The target was the molybdopterin synthase sulfur carrier subunit from Actinomycetes.

Target sequence: MQVIRVHYWAAARSAAGVAEEDVDVPGPVTLADLRADLVRRHPESDRLADVIKVCSVVIGDRPVSSSDPGSVLVEPGDTVEFLPPFAGG

Starting antibody Fv, numbered sequentially along each chain: VH: QVQLVQSGAEVKKPGSSVKVSCKASGYNFTRHFMSWVRQAPGQGLEYLGIILARFSITNYNEKFKGRVTITADKSTSTAYMELSSLRSEDTAVYYCARHPDQYETDDYGIDVWGQGTMVTVSS VL: DVVMTQSPLSLPVTLGQPASISCRSSQSLVSDNGDNWLYWFQQRPGQSPRRLIYKASNLASGVPDRFSGSGSGTDFTLKISRVEAEDVGVYYCMQSHQEPFTFGQGTKLEIK

Predicted complex (target, then binder):
């Protein structure tokens, strides 16, 4: 019923194995909790946890500026984009 | 069929600004990073910065001390680079440069270059 | 910034002979997954650069197989097995391991 849509770019897409997924939520969640849930949903991936940590995040059309994902709230109906850095590292 | 077509040559006075355009065609403009690179006459290549047009997320080479601004217009598939407070050492050919599909791959190189735009700064 | 150093800076070669260009980085370009973020470009006289090699050793589409790339970490090589007249130009290495992306100073290949 209440859904957050997740889009993965580049190395995040490769790590997740899908370009996008819907996450059912009972209400708002923190970005930190969303990340943890996404990692649990992909137990076959060795890389997703590490890649997602270094991603820039965009919620709707607004980039997240906070370095603390526990302080960032994601609402049902939001689209969350995971964008790896411009450089490979 | 992939093309990056840049605006024409410009002659500028010191202290002014220049804005170079780069029209992309033949691919999904919003899935690729676009960087800008310059080449002074007889010299090598120097990176200026990069944009992901989908969200207007940018990063810049700190060497330019905030003089460079990179933007994009998704509706026309056009990237722009503006360099302000021009000096004679900014005389160079300016290239837009496409990176591979970032929705599909994790390759951080440059795969397509524009034809270049000569910017001459002289008093 | 990562410093990229090419050798030689000028490379006169007899047609049909091999050529080799070295590129060294001031720090390792290897990612955690083993990829080397090292690229080679060719710039013919009066033209924009074109991609030759991506990720150190992969030949770009449409590039003749007489070109090859090798190396890992900090030490990379571009080889041309048999130089042709059309290979005249300046060759650049580039790293995208970290921003700012940086280029070698270029190697000018000439036919002697």
């Amino acid at each position: 019923m209440q859904v957050i849509r997740v889009h993965y770019w580049a190395a995040a897409r490769s790590a997740a194995g899908v370009a996008e997924e819907d996450v059912d939520v009972p209400g708002p969640v923190t970005l930190a909790d969303l990340r943890a849930d996404l990692v649990r949903r992909h137990p076959e991936s060795d890389r997703l946890a590490d890649v997602i940590k270094v991603c820039s995040v965009v919620i709707g059309d607004r980039p997240v500026s906070s370095s603390d994902p526990g302080s960032v709230l994601v609402e049902p109906g939001d689209t969350v984009e995971f964008l790896p850095p411009f450089a490979g590292g | 069929q992939v093309q990056l077509v840049q605006s024409g040559a410009e002659v500028k006075k010191p202290g002014s600004s220049v804005k170079v355009s780069c029209k992309a065609s033949g691919y999904n403009f919003t899935r690729h990073f676009m960087s800008w690179v310059r080449q002074a006459p007889g010299q090598g290549l120097e990176y200026l910065g990069i944009i992901l047009a989908r969200f207007s997320i940018t990063n810049y080479n700190e060497k330019f001390k905030g003089r460079v601004t990179i933007t994009a217009d998704k509706s026309t598939s056009t990237a722009y680079m503006e360099l302000s407070s021009l000096r004679s050492e900014d005389t160079a050919v300016y290239y837009c440069a496409r990176h591979p599909d970032q929705y599909e791959t994790d390759d951080y190189g440059i795969d397509v270059w524009g034809q270049g735009t000569m910017v001459t700064v002289s008093s | 910034d990562v410093v990229m150093t090419q050798s030689p800076l000028s490379l006169p070669v007899t047609l049909g002979q091999p050529a080799s260009i070295s590129c060294r980085s001031s720090q390792s370009l290897v990612s955690d997954n083993g990829d080397n973020w090292l690229y080679w470009f060719q710039q013919r006289p009066g033209q924009s650069p074109r991609r030759l090699i991506y990720k150190a050793s992969n030949l770009a589409s449409g590039v003749p197989d007489r070109f090859s790339g090798s190396g890992s970490g900090t030490d990379f090589t571009l080889k041309i097995s048999r130089v042709e007249a059309e290979d005249v130009g300046v060759y650049y290495c580039m790293q995208s391991h970290q921003e700012p992306f940086t280029f070698g100073q270029g190697t000018k290949l000439e036919i002697k």

All structures and binding outcomes here were predicted by computation, not measured in an assay.

## Mutant 1: VH I57M/Q102E

VH I57, in CDR-H2, rested on target F86, while VH Q102, in CDR-H3, touched target W9 and shared a backbone hydrogen bond with A10. Computed against the running best, still the starting design, the pair came out flat for binding. VH M57 moved to target L83, and VH E102 only grazed its old partners. New hydrogen bonds from VH Y108 to target A10 and from VL N33 to target S14 may have compensated.

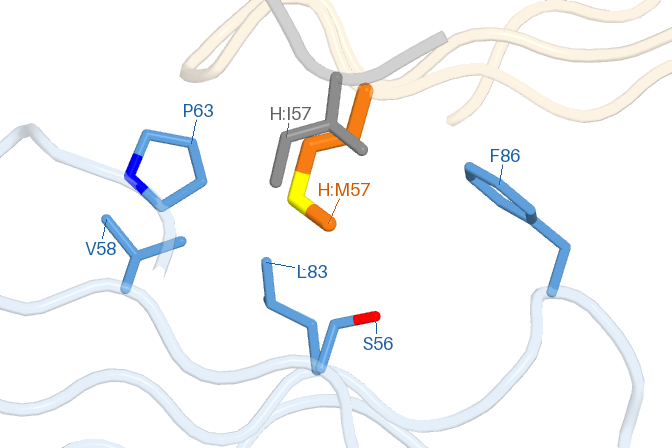
VH I57M near target L83 and F86, with the old side chain gray, the new one orange and target residues blue. Each close-up shows one of several predicted models, with close polar atoms joined by dashes; the text goes by what most predictions agree on, which may be fewer bonds.

## Mutant 2: VL H97F/F101I

In CDR-L3, VL H97 lay against target G89, their backbones hydrogen-bonded, and VL F101 touched target F86 and A87. As a variant of the running best, this was predicted to be an equally effective binder. VL F97 preserved the histidine's contacts, whereas VL I101 made no lasting contact. VH H99 met target F86 as VH L52 left it.

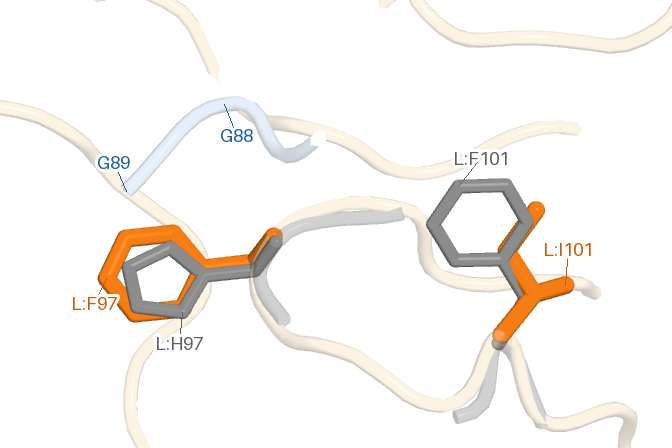
VL H97F/F101I beside target G88 and G89, with the old binder overlaid on the new pose.

## Mutant 3: VH F55E/VL N33D

VH F55, in CDR-H2, sat against target W9, V58, E81 and L83, and VL N33, in CDR-L1, just reached target R47. Together, the mutations lowered predicted affinity. VL D33 formed a salt bridge with target R47, but VH E55 retained only target V58, the pose shifted, and VH R54 lost its salt bridge to target D61. A carboxylate near the target's acidic D61 and E81 was a plausible cause, though neither mutation was tried alone.

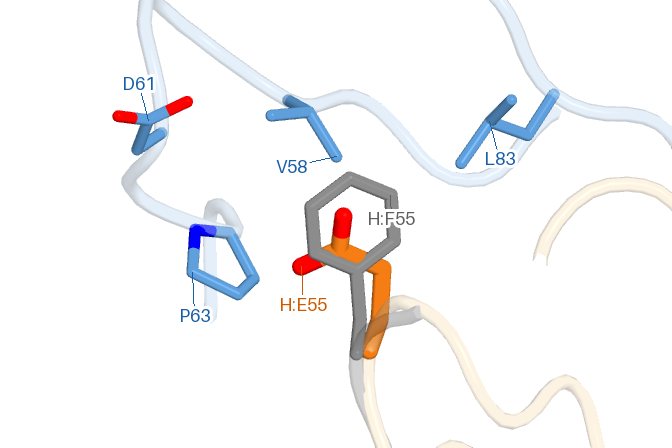
VH F55E near target V58, D61 and L83, with the old binder overlaid on the new pose.

## Mutant 4: VH I50L

VH I50, in CDR-H2, touched target F86. The predicted call for leucine was no effect on binding. It met the same ring while neighbouring contacts rearranged, suggesting that either aliphatic shape fitted.

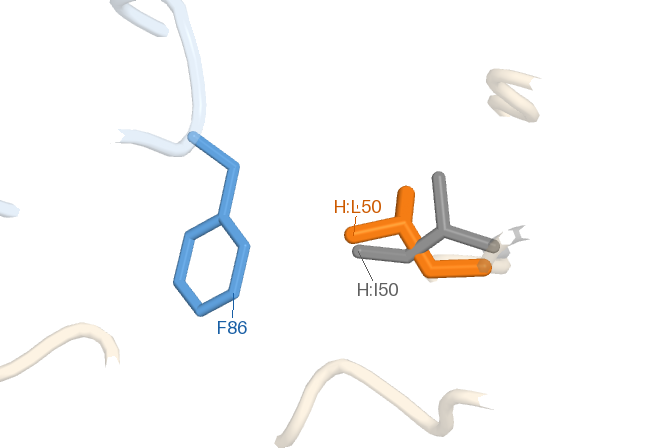
VH I50L beside target F86.

## Mutant 5: VL Q98L

VL Q98, in CDR-L3, only brushed target A87. With leucine there, binding was expected to stay level with the running best. The new side chain was just as peripheral, which probably explained the tolerance. Elsewhere, VH R54 switched its salt bridge from target D61 to E81.

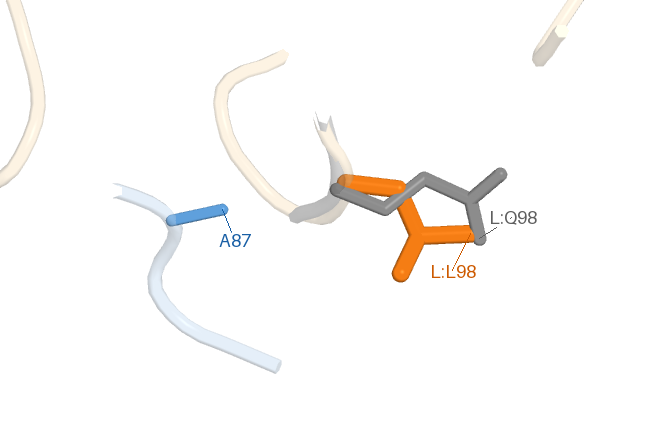
VL Q98L near target A87, with the old binder overlaid on the new pose.

## Mutant 6: VH R54K/F55M

In CDR-H2, VH R54 touched target W9 and paired with D61, while VH F55 covered target W9, V58, E81 and L83. The substitutions were neutral for modelled affinity. VH K54 stayed on target W9 and paired with E81, and VH M55 kept the phenylalanine's partners. Preserving a positive charge beside a hydrophobic side chain apparently sufficed.

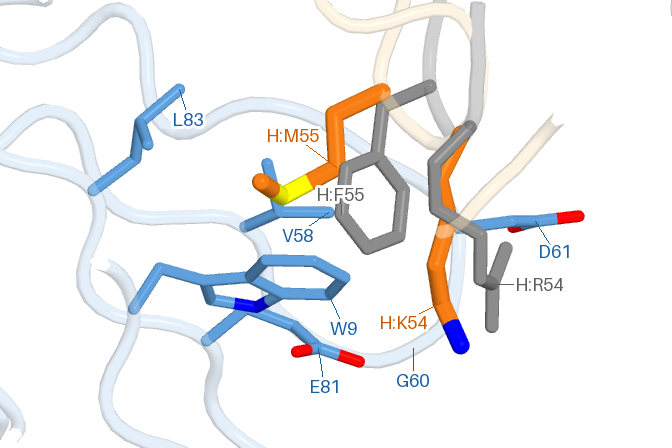
VH R54K/F55M among target W9, V58, D61, E81 and L83.

## Mutant 7: VH I51M

VH I51, in CDR-H2, had only glancing contact with target F86. Against the running best, the computed outcome was flat for binding. Methionine engaged no further, so the position seemed to contribute little directly.

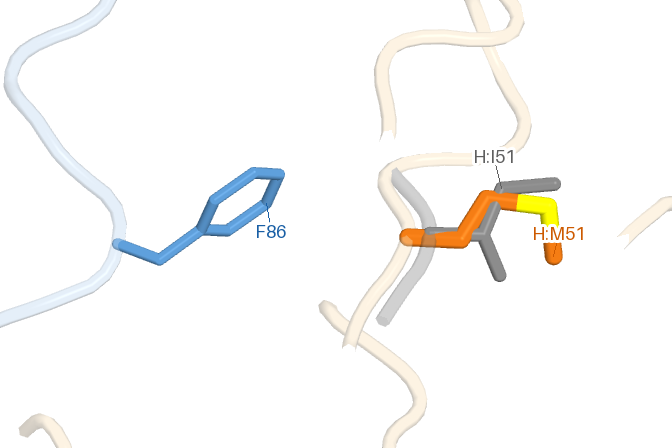
VH I51M near target F86.

## Mutant 8: VH E104A

VH E104, in CDR-H3, scarcely reached target R13. The alanine variant was predicted to bind as well as the running best. Its contact remained marginal, and the glutamate had presumably offered little charge pairing to lose in this design.

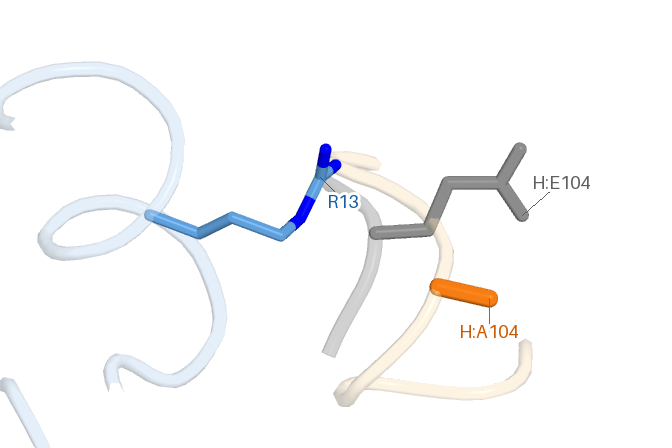
VH E104A near target R13.

## Mutant 9: VL H97F

VL H97, which touched target G89 and bonded to its backbone, was now mutated alone. The change raised predicted affinity, and this mutant became the running best.

VL F97 kept the same contacts, so these did not explain the gain. Elsewhere, VH F33 and I57 replaced VH F55 on target L83, and VH Y103 gained a hydrogen bond to target H7. The comparison with mutant 2 suggested that VL F101I had cancelled the benefit there.

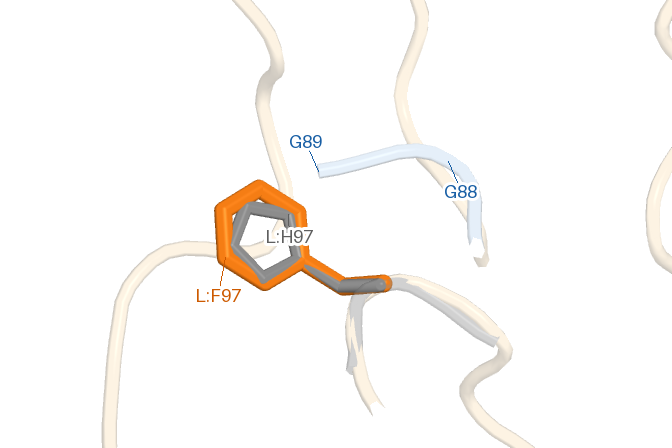
VL H97F beside target G88 and G89, with the old binder overlaid on the new pose.

## Mutant 10: VH F33A/Y103R

VH F33, in CDR-H1, touched target L83 and F86. VH Y103, in CDR-H3, lay against target H7 and W9, with a hydrogen bond to H7 and a backbone hydrogen bond to R13. The predicted call was enhanced binding, and both mutations were carried forward.

VH A33 still reached target F86. VH R103 stayed on target H7 and W9, kept the R13 bond, and added a salt bridge with E20 and hydrogen bonds to the Y8 and A19 backbones. Arginine's long reach and charged, hydrogen-donating tip probably suited this polar patch, although the pairing left each mutation's share unresolved.

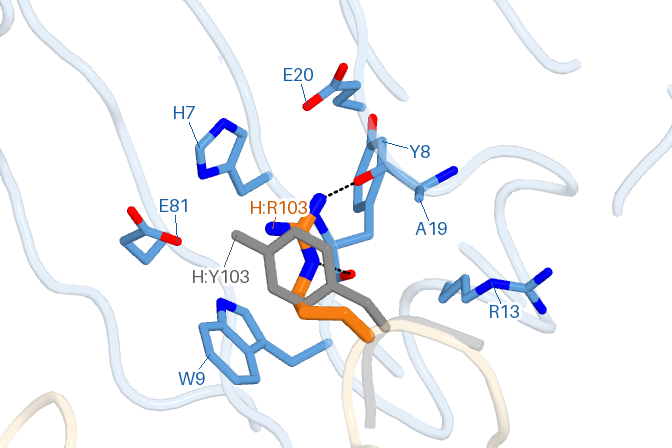
VH Y103R among target H7, Y8, W9, R13, A19 and E20.

## Mutant 11: VH T105P/Y108R

In CDR-H3, VH T105 grazed target A10 and R13, while VH Y108 touched target A10, F86, A87 and G88 and hydrogen-bonded to the A11 backbone. With both mutated, binding was expected to remain level with the running best. VH P105 settled on target A10 and S14, and VH R108 kept only target A87 and G88. VH E104 gained a salt bridge to target R13 as VH R103 lost its own to target E20, so gains and losses may have balanced.

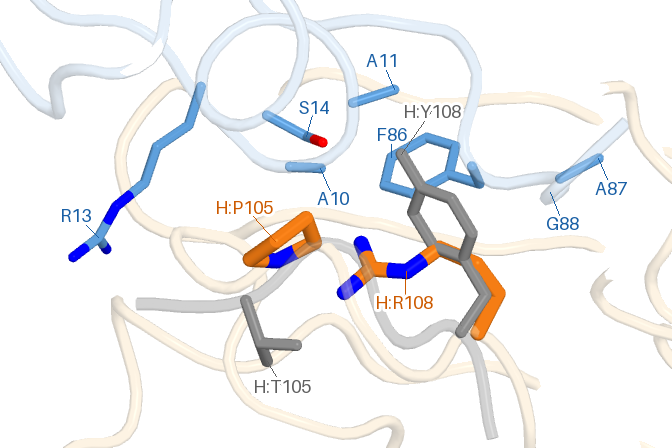
VH T105P/Y108R near target A10, S14, F86, A87 and G88.

## Mutant 12: VH I57M

In the running best, VH I57 touched target L83 and F86. The substitution was neutral for predicted affinity. As in mutant 1, methionine contacted only target L83, suggesting that this position's contact with F86 was dispensable.

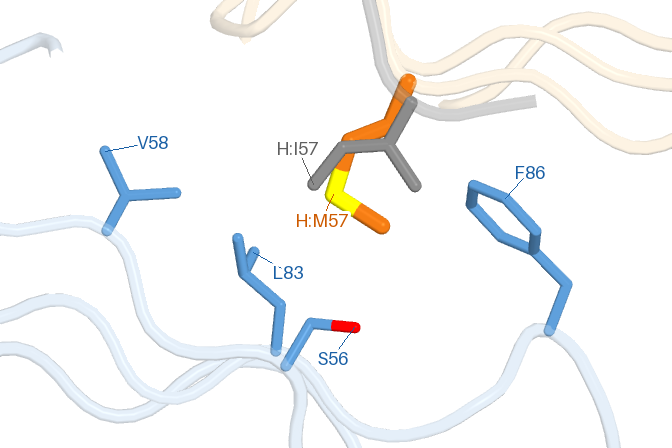
VH I57M near target V58, L83 and F86.

## Mutant 13: VH R103M

VH R103 touched target H7 and W9, hydrogen-bonded with Y8, R13 and A19, and paired with E20. Computed against the running best, methionine was negative for binding. It kept only the contact with target W9 and the backbone bond to R13. Length without a charged, hydrogen-donating tip appeared insufficient.

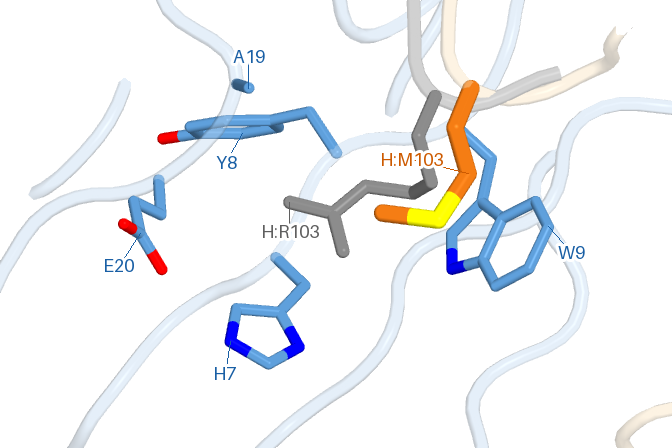
VH R103M among target H7, Y8, W9, A19 and E20.

## Mutant 14: VH F55G

The VH F55 ring lay across target W9, V58, E81 and L83. As a variant of the running best, the glycine mutant was modelled as an equally effective binder. VH G55 hardly met the target, but VH L52 picked up target L83 and VH R54 paired with target E81, perhaps compensating. Loss of the ring alone therefore seemed an unlikely explanation for mutant 3.

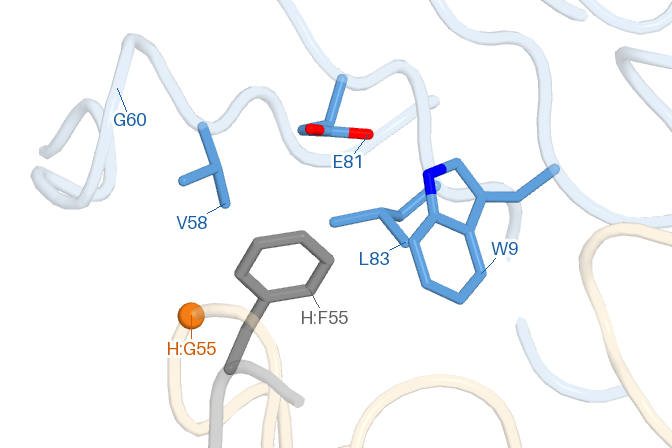
VH F55G near target W9, V58, E81 and L83.

## Mutant 15: VH Y108I

VH Y108 spanned target A10, F86, A87 and G88 and bonded to the A11 backbone. Isoleucine raised the binder's predicted affinity, giving a new running best. It touched only target F86 and A87. A smaller aliphatic side chain may have fitted this nonpolar spot more comfortably, but the contacts alone did not explain the improvement.

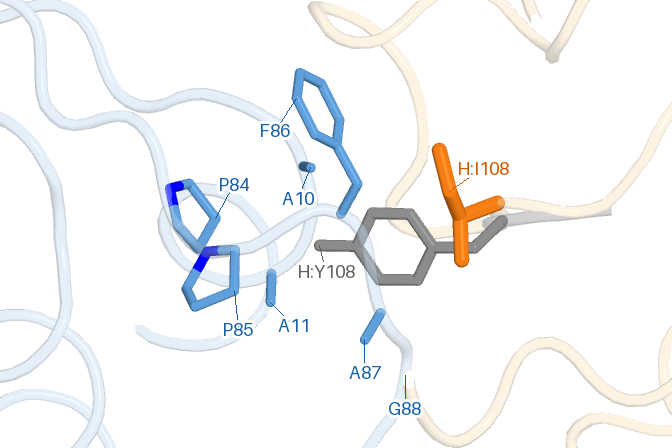
VH Y108I near target A10, A11, F86, A87 and G88.

## Mutant 16: VH R103L

VH R103 still lay on target H7 and W9, with hydrogen bonds to R13 and A19 and a salt bridge to E20. The predicted call for leucine was reduced binding. Like methionine, it retained target W9 and R13 but lost H7, A19 and E20, strengthening the inference that arginine's polar tip mattered.

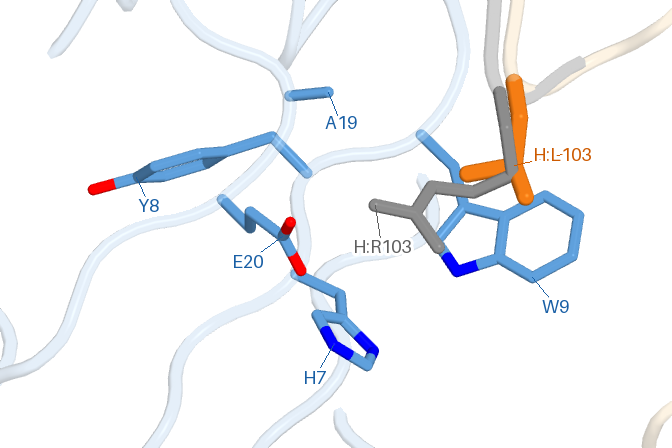
VH R103L among target H7, W9, A19 and E20.

## Mutant 17: VH I108L

VH I108 rested on target F86 and A87. With leucine in its place, binding was expected to match the running best. Both contacts survived, so the exact branching seemed unimportant.

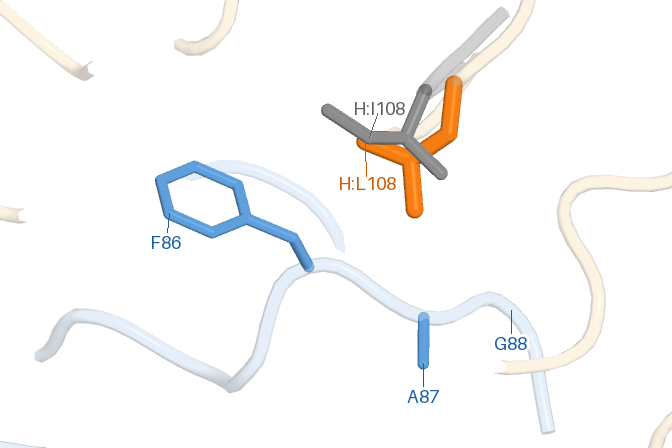
VH I108L beside target F86, A87 and G88.

## Mutant 18: VH A33Q

VH A33 sat against target F86. The substitution reduced predicted affinity. VH Q33 still touched that ring, now joined by VH N59, while VH I57 lost target L83. A polar amide may have been poorly suited to this hydrophobic patch.

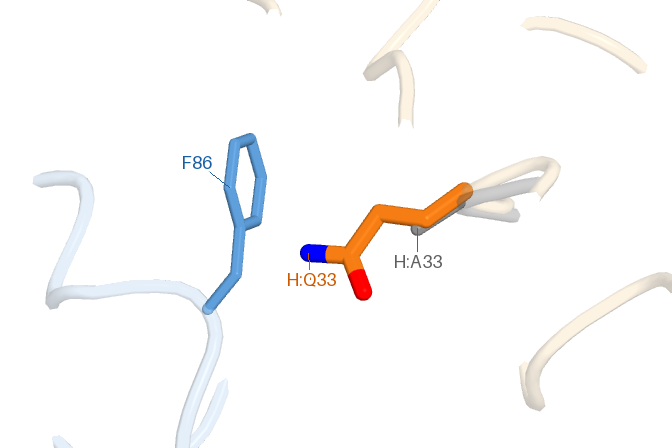
VH A33Q beside target F86.

## The resulting design

The overall best was mutant 15, carrying VH F33A/Y103R/Y108I and VL H97F. It was predicted to bind far better than the starting design, and its interface was modelled with confidence.

Final sequence: VH: QVQLVQSGAEVKKPGSSVKVSCKASGYNFTRHAMSWVRQAPGQGLEYLGIILARFSITNYNEKFKGRVTITADKSTSTAYMELSSLRSEDTAVYYCARHPDQRETDDIGIDVWGQGTMVTVSS VL: DVVMTQSPLSLPVTLGQPASISCRSSQSLVSDNGDNWLYWFQQRPGQSPRRLIYKASNLASGVPDRFSGSGSGTDFTLKISRVEAEDVGVYYCMQSFQEPFTFGQGTKLEIK

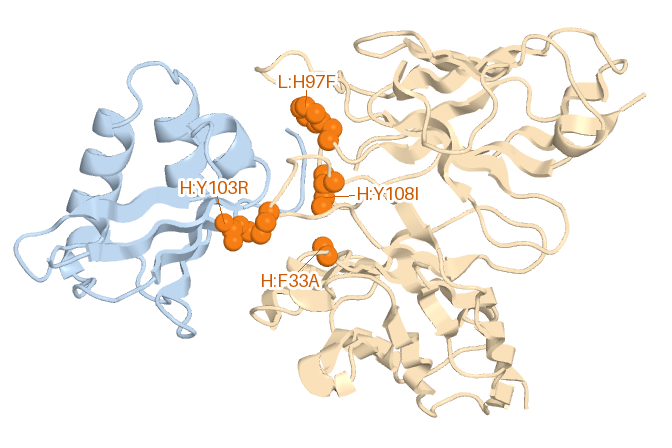
The whole final complex, with the target pale blue, the binder pale orange and side chains that differ from the start as orange spheres.

## What the target wanted

Near target H7, W9 and E20, the predictions favoured arginine at VH 103, which combined packing, hydrogen bonding and a salt bridge. VH L52, R54, F55 and Q102 also lined target W9. A positive side chain at VH 54 could pair with target D61 or E81, while the ring at VH 55 was replaceable.

Around target F86 and A87, they favoured modest nonpolar side chains: isoleucine or leucine at VH 108, either of these at VH 50, and alanine over glutamine at VH 33. VL S96 and F97 held the target's terminal G88 and G89 through backbone hydrogen bonds, with phenylalanine preferred to histidine at VL 97.

The predictions argued against methionine or leucine at VH 103 and glutamine at VH 33. On the less direct evidence of paired mutations, they also discouraged VL F101I and the combination VH F55E/VL N33D.